# Tuning a nanobody against a bacterial HPt domain-containing protein

Target, a bacterial HPt domain-containing protein: MASLSSEPRITAPALDRPIDLVHLSRVAFGDRALEREVLGLFMRQSAIQLDRLKGARTAQTFGVAAHTLKGSALGIGAQHVAIIAAEAEALAGQHDTAEAFEVLARLEARVAESHLYISQLLAGGH

Starting nanobody (numbered sequentially, like the target, rather than by an antibody scheme): QVQLVESGGGLVQAGGSLRLSCAASGFTFIPFWMYWYRQAPGKEREWVAAIMVLGLYTEYADSVKGRFTISRDNAKNTVYLQMNSLKPEDTAVYYCYVDDEEEYWGQGTQVTVSA

Predicted structure:
């Protein structure tokens, strides 16, 4: 079981934050240096996958990128990103539609929100 | 340059087990995820499992949950896929995959599960 074995899920107030810090701490074994490294990896990976989603020319390319971003977000507790990434994944067969473009716009906003929050955490000595 | 080398494939009867290995080298940056994908003849490549390289987090495709376990030994830069309760439907070439700034695929290892 993942690091959340003793608490099934974060309550609504914690869900309002871009990153679930309890989940992050569990994934990183409470190691502050590891938390910082994983957050940095997420910022890099999420930017890459967002670019691939925007440039995807096939359902498969779109689906793989959406799945990767969803998994990355879930892994660090970026629930807002994960929710929208899951919506994008479900639209892979329709990647070339206005609906998909609207989901990508919302996804981009949530990724940017997470990046700002992570930058604040890293600057604050998290 | 990143290199991914899979091993451990083979022929096994239904209900049996195999352990796949993926030795990785050449990373400039630590990848976030390492993955197993598989491709049966005439089908599209499908995701099987993922592991967060630095953290305690794994995910599995529904078709393999409870039967397959992904794990890692970071000292050896190696990711494993323990496959138990194998079914003929698991017959495929299994690929190790890393997505960094570029996509890196291993050469694949064949798993064949006989009835």
């Amino acid at each position: 079981m993942a690091s959340l074995s003793s608490e099934p899920r974060i309550t609504a107030p914690a869900l309002d934050r871009p990153i679930d810090l309890v989940h992050l701490s569990r994934v990183a074994f409470g190691d502050r240096a590891l938390e910082r490294e994983v957050l940095g990896l997420f910022m890099r990976q999420s930017a890459i996958q967002l670019d691939r989603l925007k440039g995807a020319r096939t359902a498969q390319t779109f689906g793989v990128a959406a799945h990767t971003l969803k998994g990355s977000a879930l892994g660090i507790g970026a629930q807002h990103v994960a929710i929208i990434a899951a919506e994008a994944e479900a639209l892979a067969g329709q990647h070339d539609t206005a609906e998909a473009f609207e989901v990508l716009a919302r996804l981009e906003a949530r990724v940017a929100e997470s990046h700002l929050y992570i930058s604040q955490l890293l600057a604050g000595g998290h | 340059q990143v290199q991914l080398v899979e091993s451990g494939g083979g022929l096994v009867q239904a209900g049996g087990s195999l352990r796949l290995s993926c030795a990785a080298s050449g990373f400039t940056f630590i990848p976030f995820w390492m993955y197993w994908y598989r491709q049966a003849p005439g089908k599209e490549r499908e995701w099987v499992a993922a592991i967060m390289v630095l953290g305690l987090y794994t995910e599995y495709a529904d078709s393999v949950k409870g039967r397959f376990t992904i794990s890692r030994d970071n000292a050896k830069n190696t990711v494993y896929l323990q496959m138990n309760s194998l079914k003929p439907e698991d017959t495929a070439v299994y690929y190790c995959y890393v997505d960094d700034e570029e996509e890196y695929w291993g050469q694949g290892t064949q798993v064949t599960v006989s009835a």

All structures and effects on binding here are a model's predictions, not measurements.

## 1. Mutant W33S

With W33S, predicted binding holds steady against the starting design, our first incumbent. In the binder's CDR1, W33 lies against target G71 and S72 and hydrogen-bonds to S72. Serine only grazes S72. The binder's CDR2 also rearranges: M52 trades target V27 and G75 for G71, while V53 picks up V38 and G75. These new contacts may offset the missing ring. W33 stays.

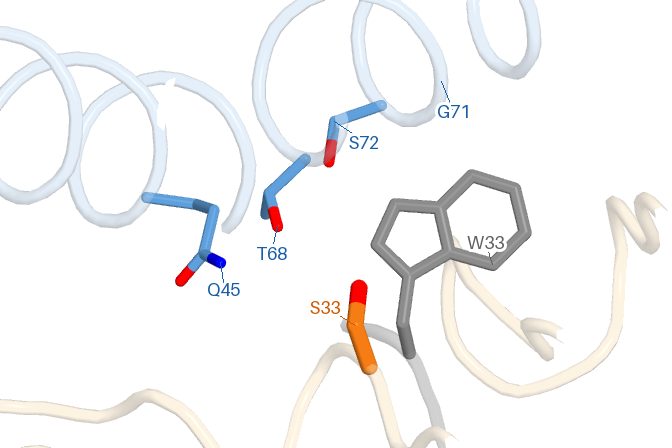
W33S beside target Q45, T68, G71 and S72, with the old side chain in gray, the new one in orange and target residues in blue. In every panel, a dashed line is a polar contact in that particular model; the text follows the consensus of the predictions, so the two can differ.

## 2. Mutant I30D+F32I

Taken together, I30D+F32I appears to disfavor binding strongly in the model. Both positions are in CDR1. I30 only brushes target E37 and L41, whereas F32 nestles among L41, F42, Q45, S72 and I76, a largely hydrophobic patch. The mutant has no reliable modelled pose. Losing the aromatic ring could be responsible, as could placing a negative charge near target E37, and the pair cannot separate the two. Neither mutation is kept.

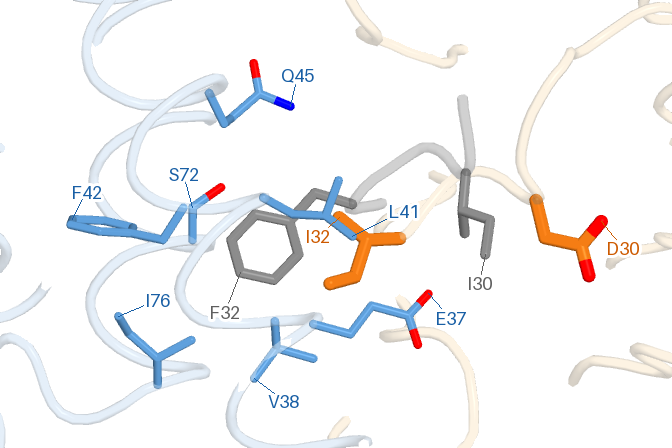
I30D+F32I with target E37, V38, L41, F42, Q45, S72 and I76.

## 3. Mutant F32E

The predicted outcome of F32E is a large loss of binding. Again the model cannot place the binder with confidence, and this time position 32 alone is responsible. Glutamate probably pays heavily to shed its water beside target L41, F42 and I76, with no positive partner in that patch. F32 stays.

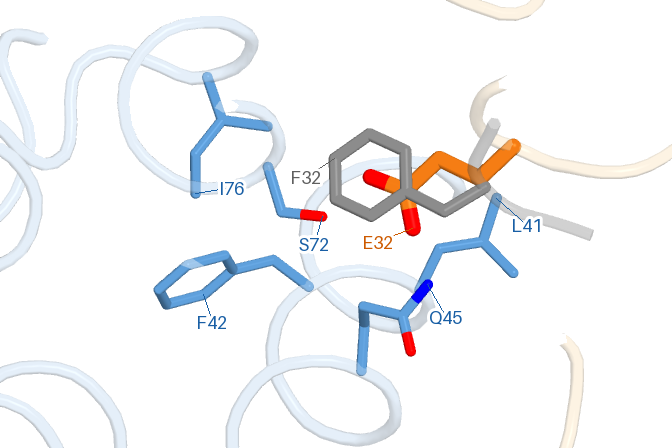
F32E among target L41, F42, Q45, S72 and I76.

## 4. Mutant E102Y

The expected consequence of E102Y is preserved binding. This CDR3 position makes only glancing contact with target R52, whether it carries a carboxylate or an aromatic ring, which suggests that it is peripheral. Elsewhere, binder F29 loses its contact with target R44 at no evident cost. The incumbent stands.

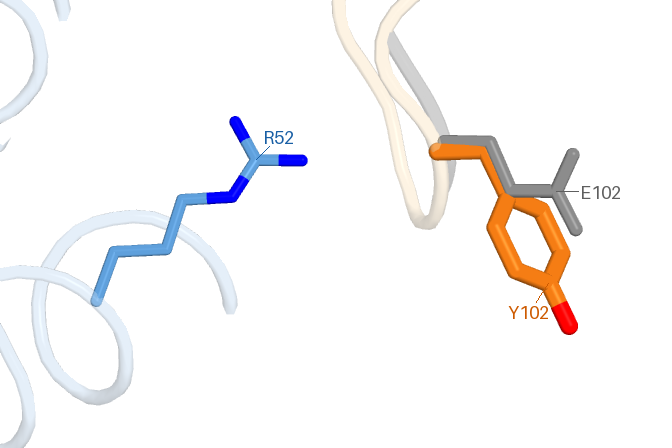
E102Y near target R52.

## 5. Mutant F32V

The computed verdict on F32V is much worse binding, with no dependable pose. Valine is hydrophobic and uncharged, so greasiness alone is not enough at position 32. Its short, branched side chain probably cannot span the target surface from L41 and F42 across to S72, as the phenyl ring does. F32 is retained.

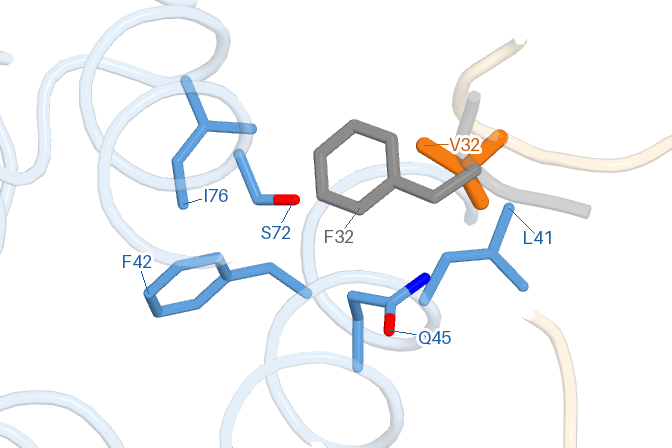
F32V with target L41, F42, Q45, S72 and I76.

## 6. Mutant Y35H

If Y35H is applied, binding is predicted to go up. Y35, at the end of CDR1, only skims target T68, and histidine makes no consistent target contact.

The differences lie elsewhere. Binder F29 gains packing with target L41, binder L56 with target V27, and binder E101 with target I48. Meanwhile, binder F32, M52 and L54 lose target I76, V27 and E37, respectively. A smaller residue may let the loops settle differently, though this exchange of contacts does not clearly explain the gain. Y35H becomes the incumbent.

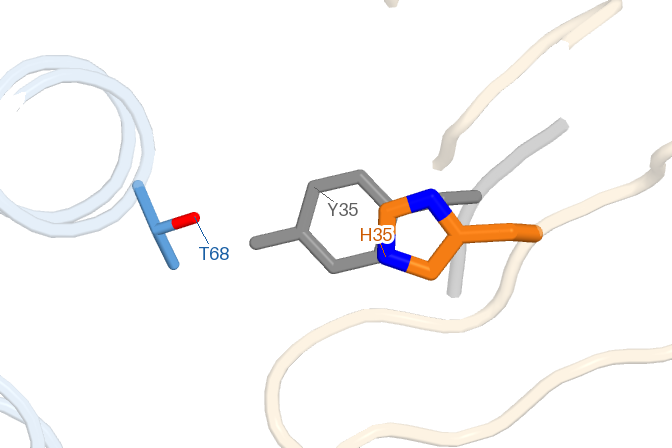
Y35H near target T68.

## 7. Mutant Y57F+D99Q

With Y57F+D99Q, modelled binding improves over the incumbent. In CDR2, Y57 rests on target G71 and G75, where the absence of side chains lets a ring approach the helix backbone. Phenylalanine keeps the G71 contact. In CDR3, D99 gives up its salt bridge to target R52, and the longer, neutral glutamine packs against R52 while hydrogen-bonding to target Q49.

Binder M52 also gains target S72, and binder L56 loses target F29. Neither mutation can take the credit individually, and both are carried forward with Y35H.

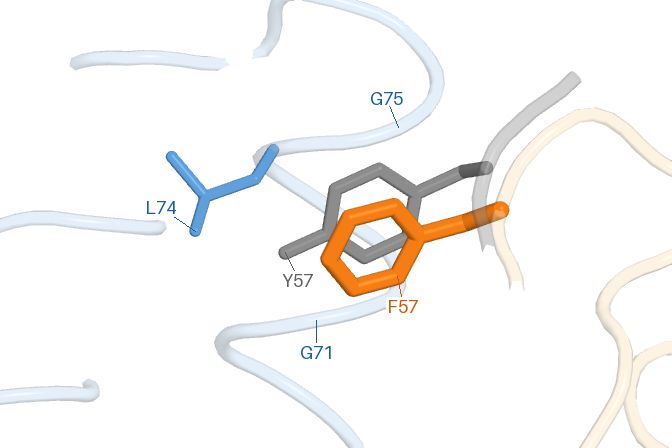
The Y57F mutation beside target G71, L74 and G75.

## 8. Mutant F29Y+F32W

As a pair, F29Y+F32W appears to disfavor binding sharply in the prediction. At binder position 29, tyrosine keeps the packing against target L41 and R44. W32 keeps the contacts of F32, adds target V38 and I76, and hydrogen-bonds to S72.

The contacts therefore look richer and do not explain the loss. The larger indole might strain the fit, or the new hydroxyl might be poorly accommodated, but neither is tested alone. Both phenylalanines stay.

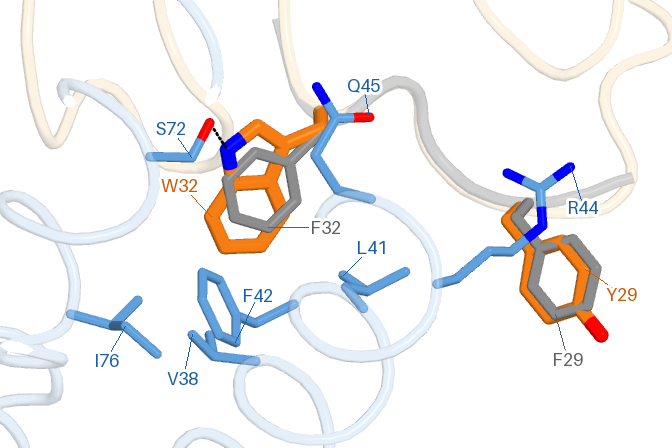
F29Y+F32W with target V38, L41, F42, R44, Q45, S72 and I76.

## 9. Mutant F57I+D100L

The computed outcome of F57I+D100L is a severe loss of binding, and the binder's placement becomes uncertain. Isoleucine replaces the flat ring lying on target G71 with a branched chain. Leucine removes the carboxylate with which CDR3's D100 forms a salt bridge to target R44. That lost charge is a plausible cause, but this mutant cannot apportion the damage. Both mutations are dropped.

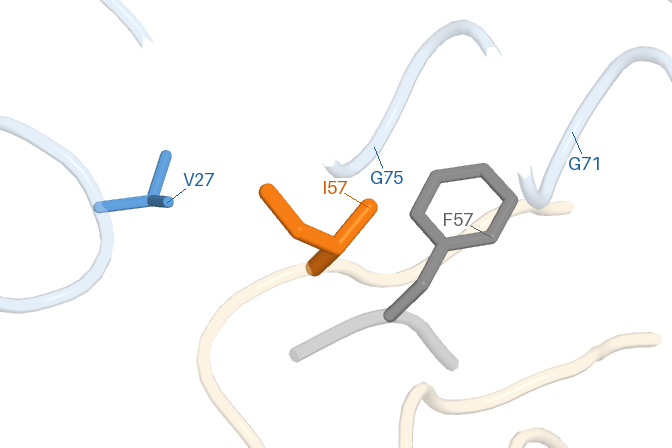
The F57I mutation near target V27, G71 and G75.

## 10. Mutant F32V+L56F

The predicted consequence of F32V+L56F is greatly weakened binding, again without a trustworthy pose. In the incumbent, CDR2's L56 packs against target V27 and V38, where phenylalanine would need more room. However, F32V alone was already very damaging in mutant 5. We learn only that L56F does not rescue it, and the incumbent stands.

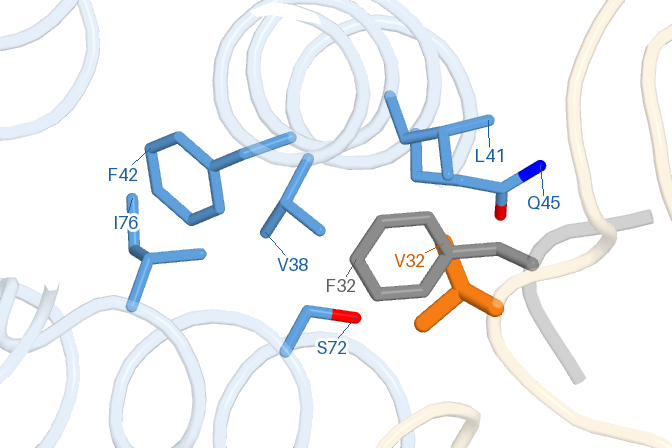
The F32V mutation among target V38, L41, F42, Q45, S72 and I76.

## 11. Mutant L54M+E59Q

The modelled verdict on L54M+E59Q is worse binding. In CDR2, methionine keeps leucine's packing against target L34 and V38 and also reaches E37. E59 packs against target H67 and hydrogen-bonds to it, whereas glutamine has no lasting hold on the target.

Binder V53 gains target V38 and L41, while binder F29 loses target L41 and binder M52 loses target S72. The lost H67 interaction is a reasonable suspect, although the mutations are not separated. Neither is kept.

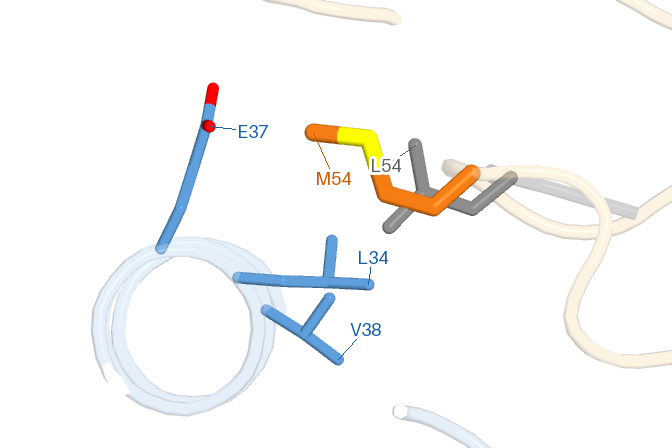
The L54M mutation with target L34, E37 and V38.

## 12. Mutant F57Q

If F57Q is applied, binding is expected to stay flat. Glutamine packs against target G75 in place of the ring's contact with G71. This glycine-lined surface seems to accept a flexible polar side chain about as well as an aromatic one. That hints that position 99 drove the gain in mutant 7, without establishing it. F57 remains.

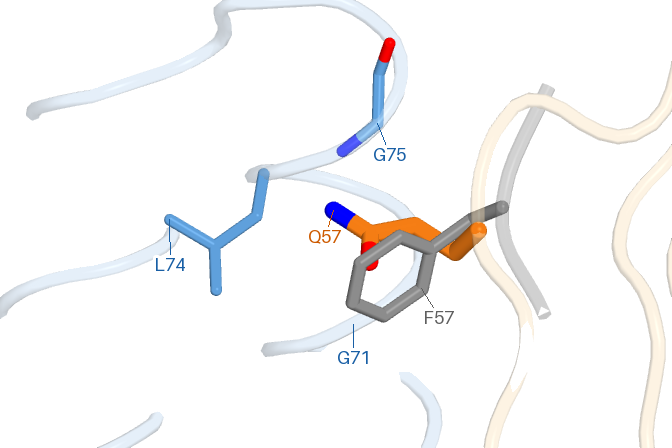
F57Q beside target G71, L74 and G75.

## 13. Mutant Q99E

With Q99E, predicted binding deteriorates relative to the incumbent. Glutamate has nearly the shape of glutamine. It still packs against target R52 and adds a salt bridge to it, but the hydrogen bond to target Q49 disappears. The amide, which can donate a hydrogen bond as well as accept one, seems more valuable here than a charge pair. Q99 stays.

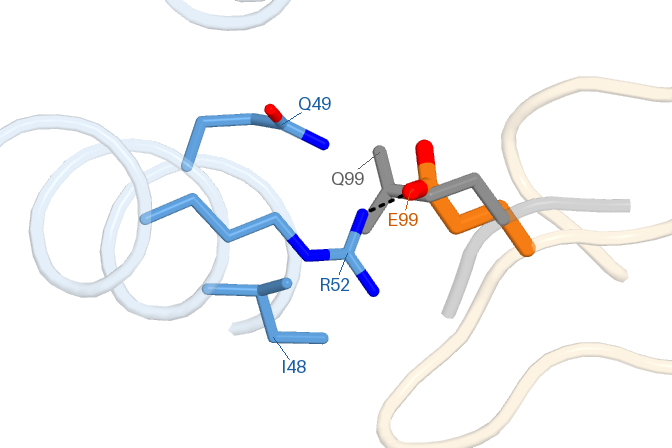
Q99E with target I48, Q49 and R52.

## 14. Mutant D100A

Taken on its own, D100A appears strongly unfavorable for computed binding. D100 forms a salt bridge with target R44 and a backbone hydrogen bond with target R52. Alanine loses both and makes only faint contact with target I48 and R52. The aspartate probably anchors CDR3, and its removal could be enough to account for mutant 9 as well. D100 is retained.

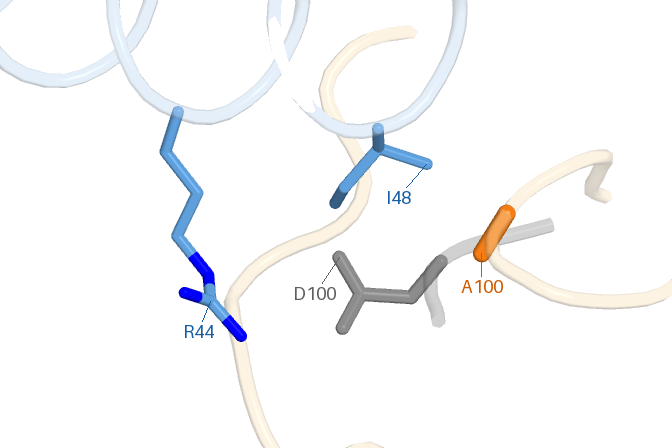
D100A near target R44 and I48.

## 15. Mutant E59K

The predicted outcome of E59K is a steep loss of binding, with no well-defined pose. Lysine reverses the charge of the side chain that hydrogen-bonds to target H67. A carboxylate can accept a hydrogen bond from histidine and would attract it if the ring were protonated, while lysine can do neither. This fits the loss seen when E59Q was part of mutant 11. E59 stays.

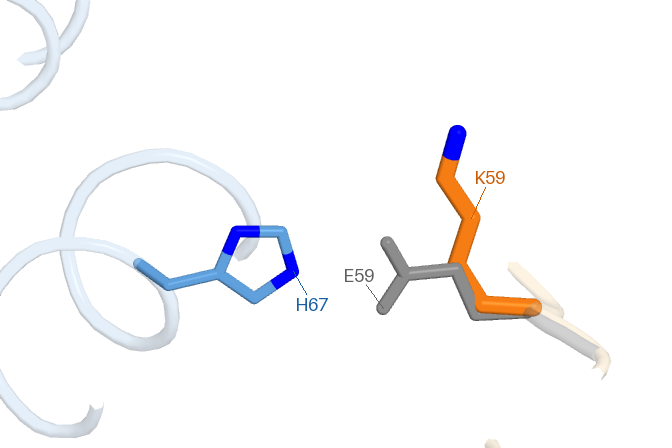
E59K near target H67, with the mutant laid onto the earlier design's pose.

## 16. Mutant W33N

The modelled consequence of W33N is much weaker binding, and the pose is no longer reliable. Asparagine replaces the indole that covers target G71 and hydrogen-bonds to S72. Yet serine was tolerated in mutant 1, so losing the ring cannot be the whole explanation. Asparagine may fit poorly, or the current incumbent may depend more on W33 than the starting design did. The contacts do not settle this, and W33 is kept.

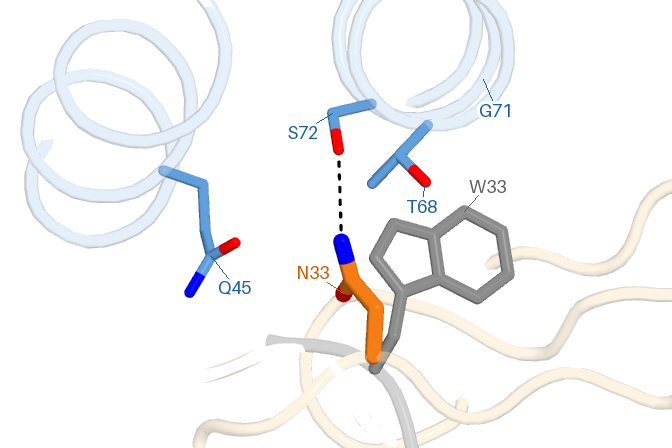
W33N with target Q45, T68, G71 and S72.

## 17. Mutant Q99N

The predicted verdict on Q99N is far worse binding. Asparagine keeps the amide but is one methylene shorter. It hydrogen-bonds to target R52 in place of Q49 and no longer packs against R52, while binder E101 loses target I48. Together with Q99E, this suggests that the incumbent needs both glutamine's length and its neutral amide. Q99 remains.

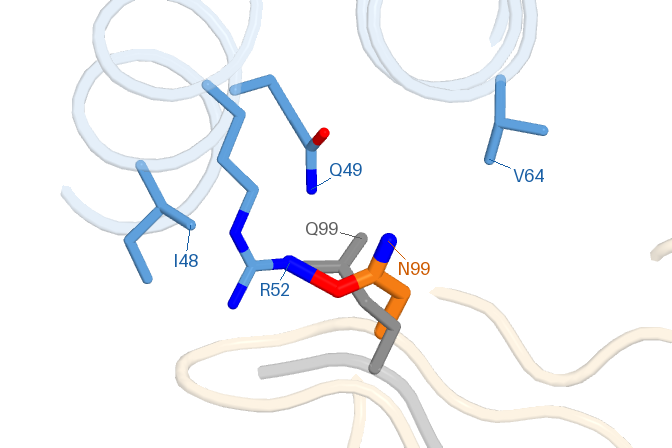
Q99N with target I48, Q49, R52 and V64.

## 18. Mutant G55P

If G55P is applied, binding is predicted to go up. Neither glycine nor proline at this CDR2 position makes sustained contact with the target, but the neighbors benefit. Binder V53 now packs against target V38 and L41, and binder L54 reaches target A28. Proline restricts the backbone, so it may hold the loop in a shape that presents these hydrophobic side chains well. G55P joins the incumbent.

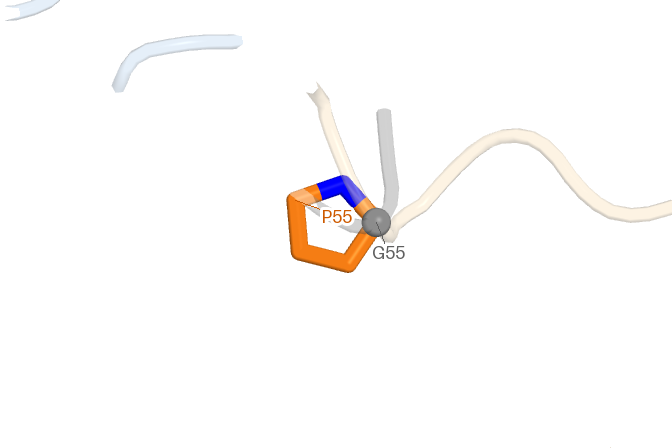
G55P, with no target residue close enough to be drawn.

## The best design and what the target wants

The best design carries Y35H+G55P+Y57F+D99Q. It has a confidently modelled interface and is predicted to bind far better than the starting nanobody.

Final sequence: QVQLVESGGGLVQAGGSLRLSCAASGFTFIPFWMHWYRQAPGKEREWVAAIMVLPLFTEYADSVKGRFTISRDNAKNTVYLQMNSLKPEDTAVYYCYVQDEEEYWGQGTQVTVSA

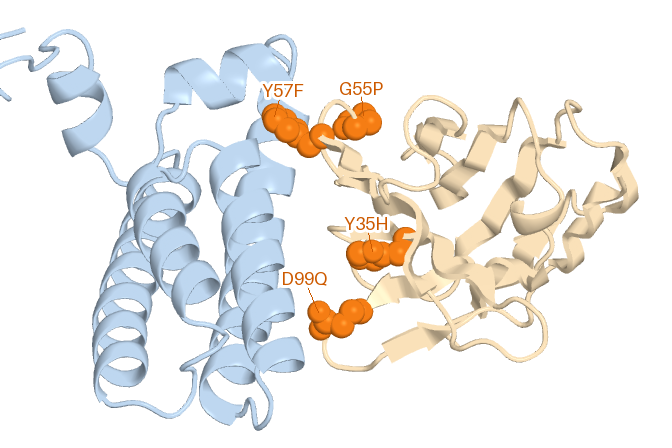
The final complex, with the target in pale blue, the binder in pale orange and the side chains that differ from the start as orange spheres.

On this mostly helical site, the predictions favor a hydrophobic center flanked by specific polar contacts. Binder position 32 is best served by phenylalanine against target L41, F42, Q45 and S72. Binder F29 adds packing on target L41 and R44, and W33 covers target G71 and hydrogen-bonds to S72. In CDR2, the nonpolar M52, V53, L54 and L56 spread across target V27, A28, F29, L34, V38, L41, G75 and I76, although their individual contributions are untested.

Around that center, the predictions favor aspartate at binder position 100, which joins E101 in pairing with target R44. They also favor glutamine at 99 for target Q49 and R52, and glutamate at 59 for target H67. Histidine at 35 and proline at 55 seem to help indirectly, while positions 57 and 102 allow some freedom.

The changes to avoid, on these predictions, are a small or charged residue at 32, asparagine at 33, lysine at 59, a shorter or acidic residue at 99, and loss of the carboxylate at 100. Extra contacts alone are a poor guide, since enlarging the aromatics at 29 and 32 together adds contacts yet sharply lowers predicted binding.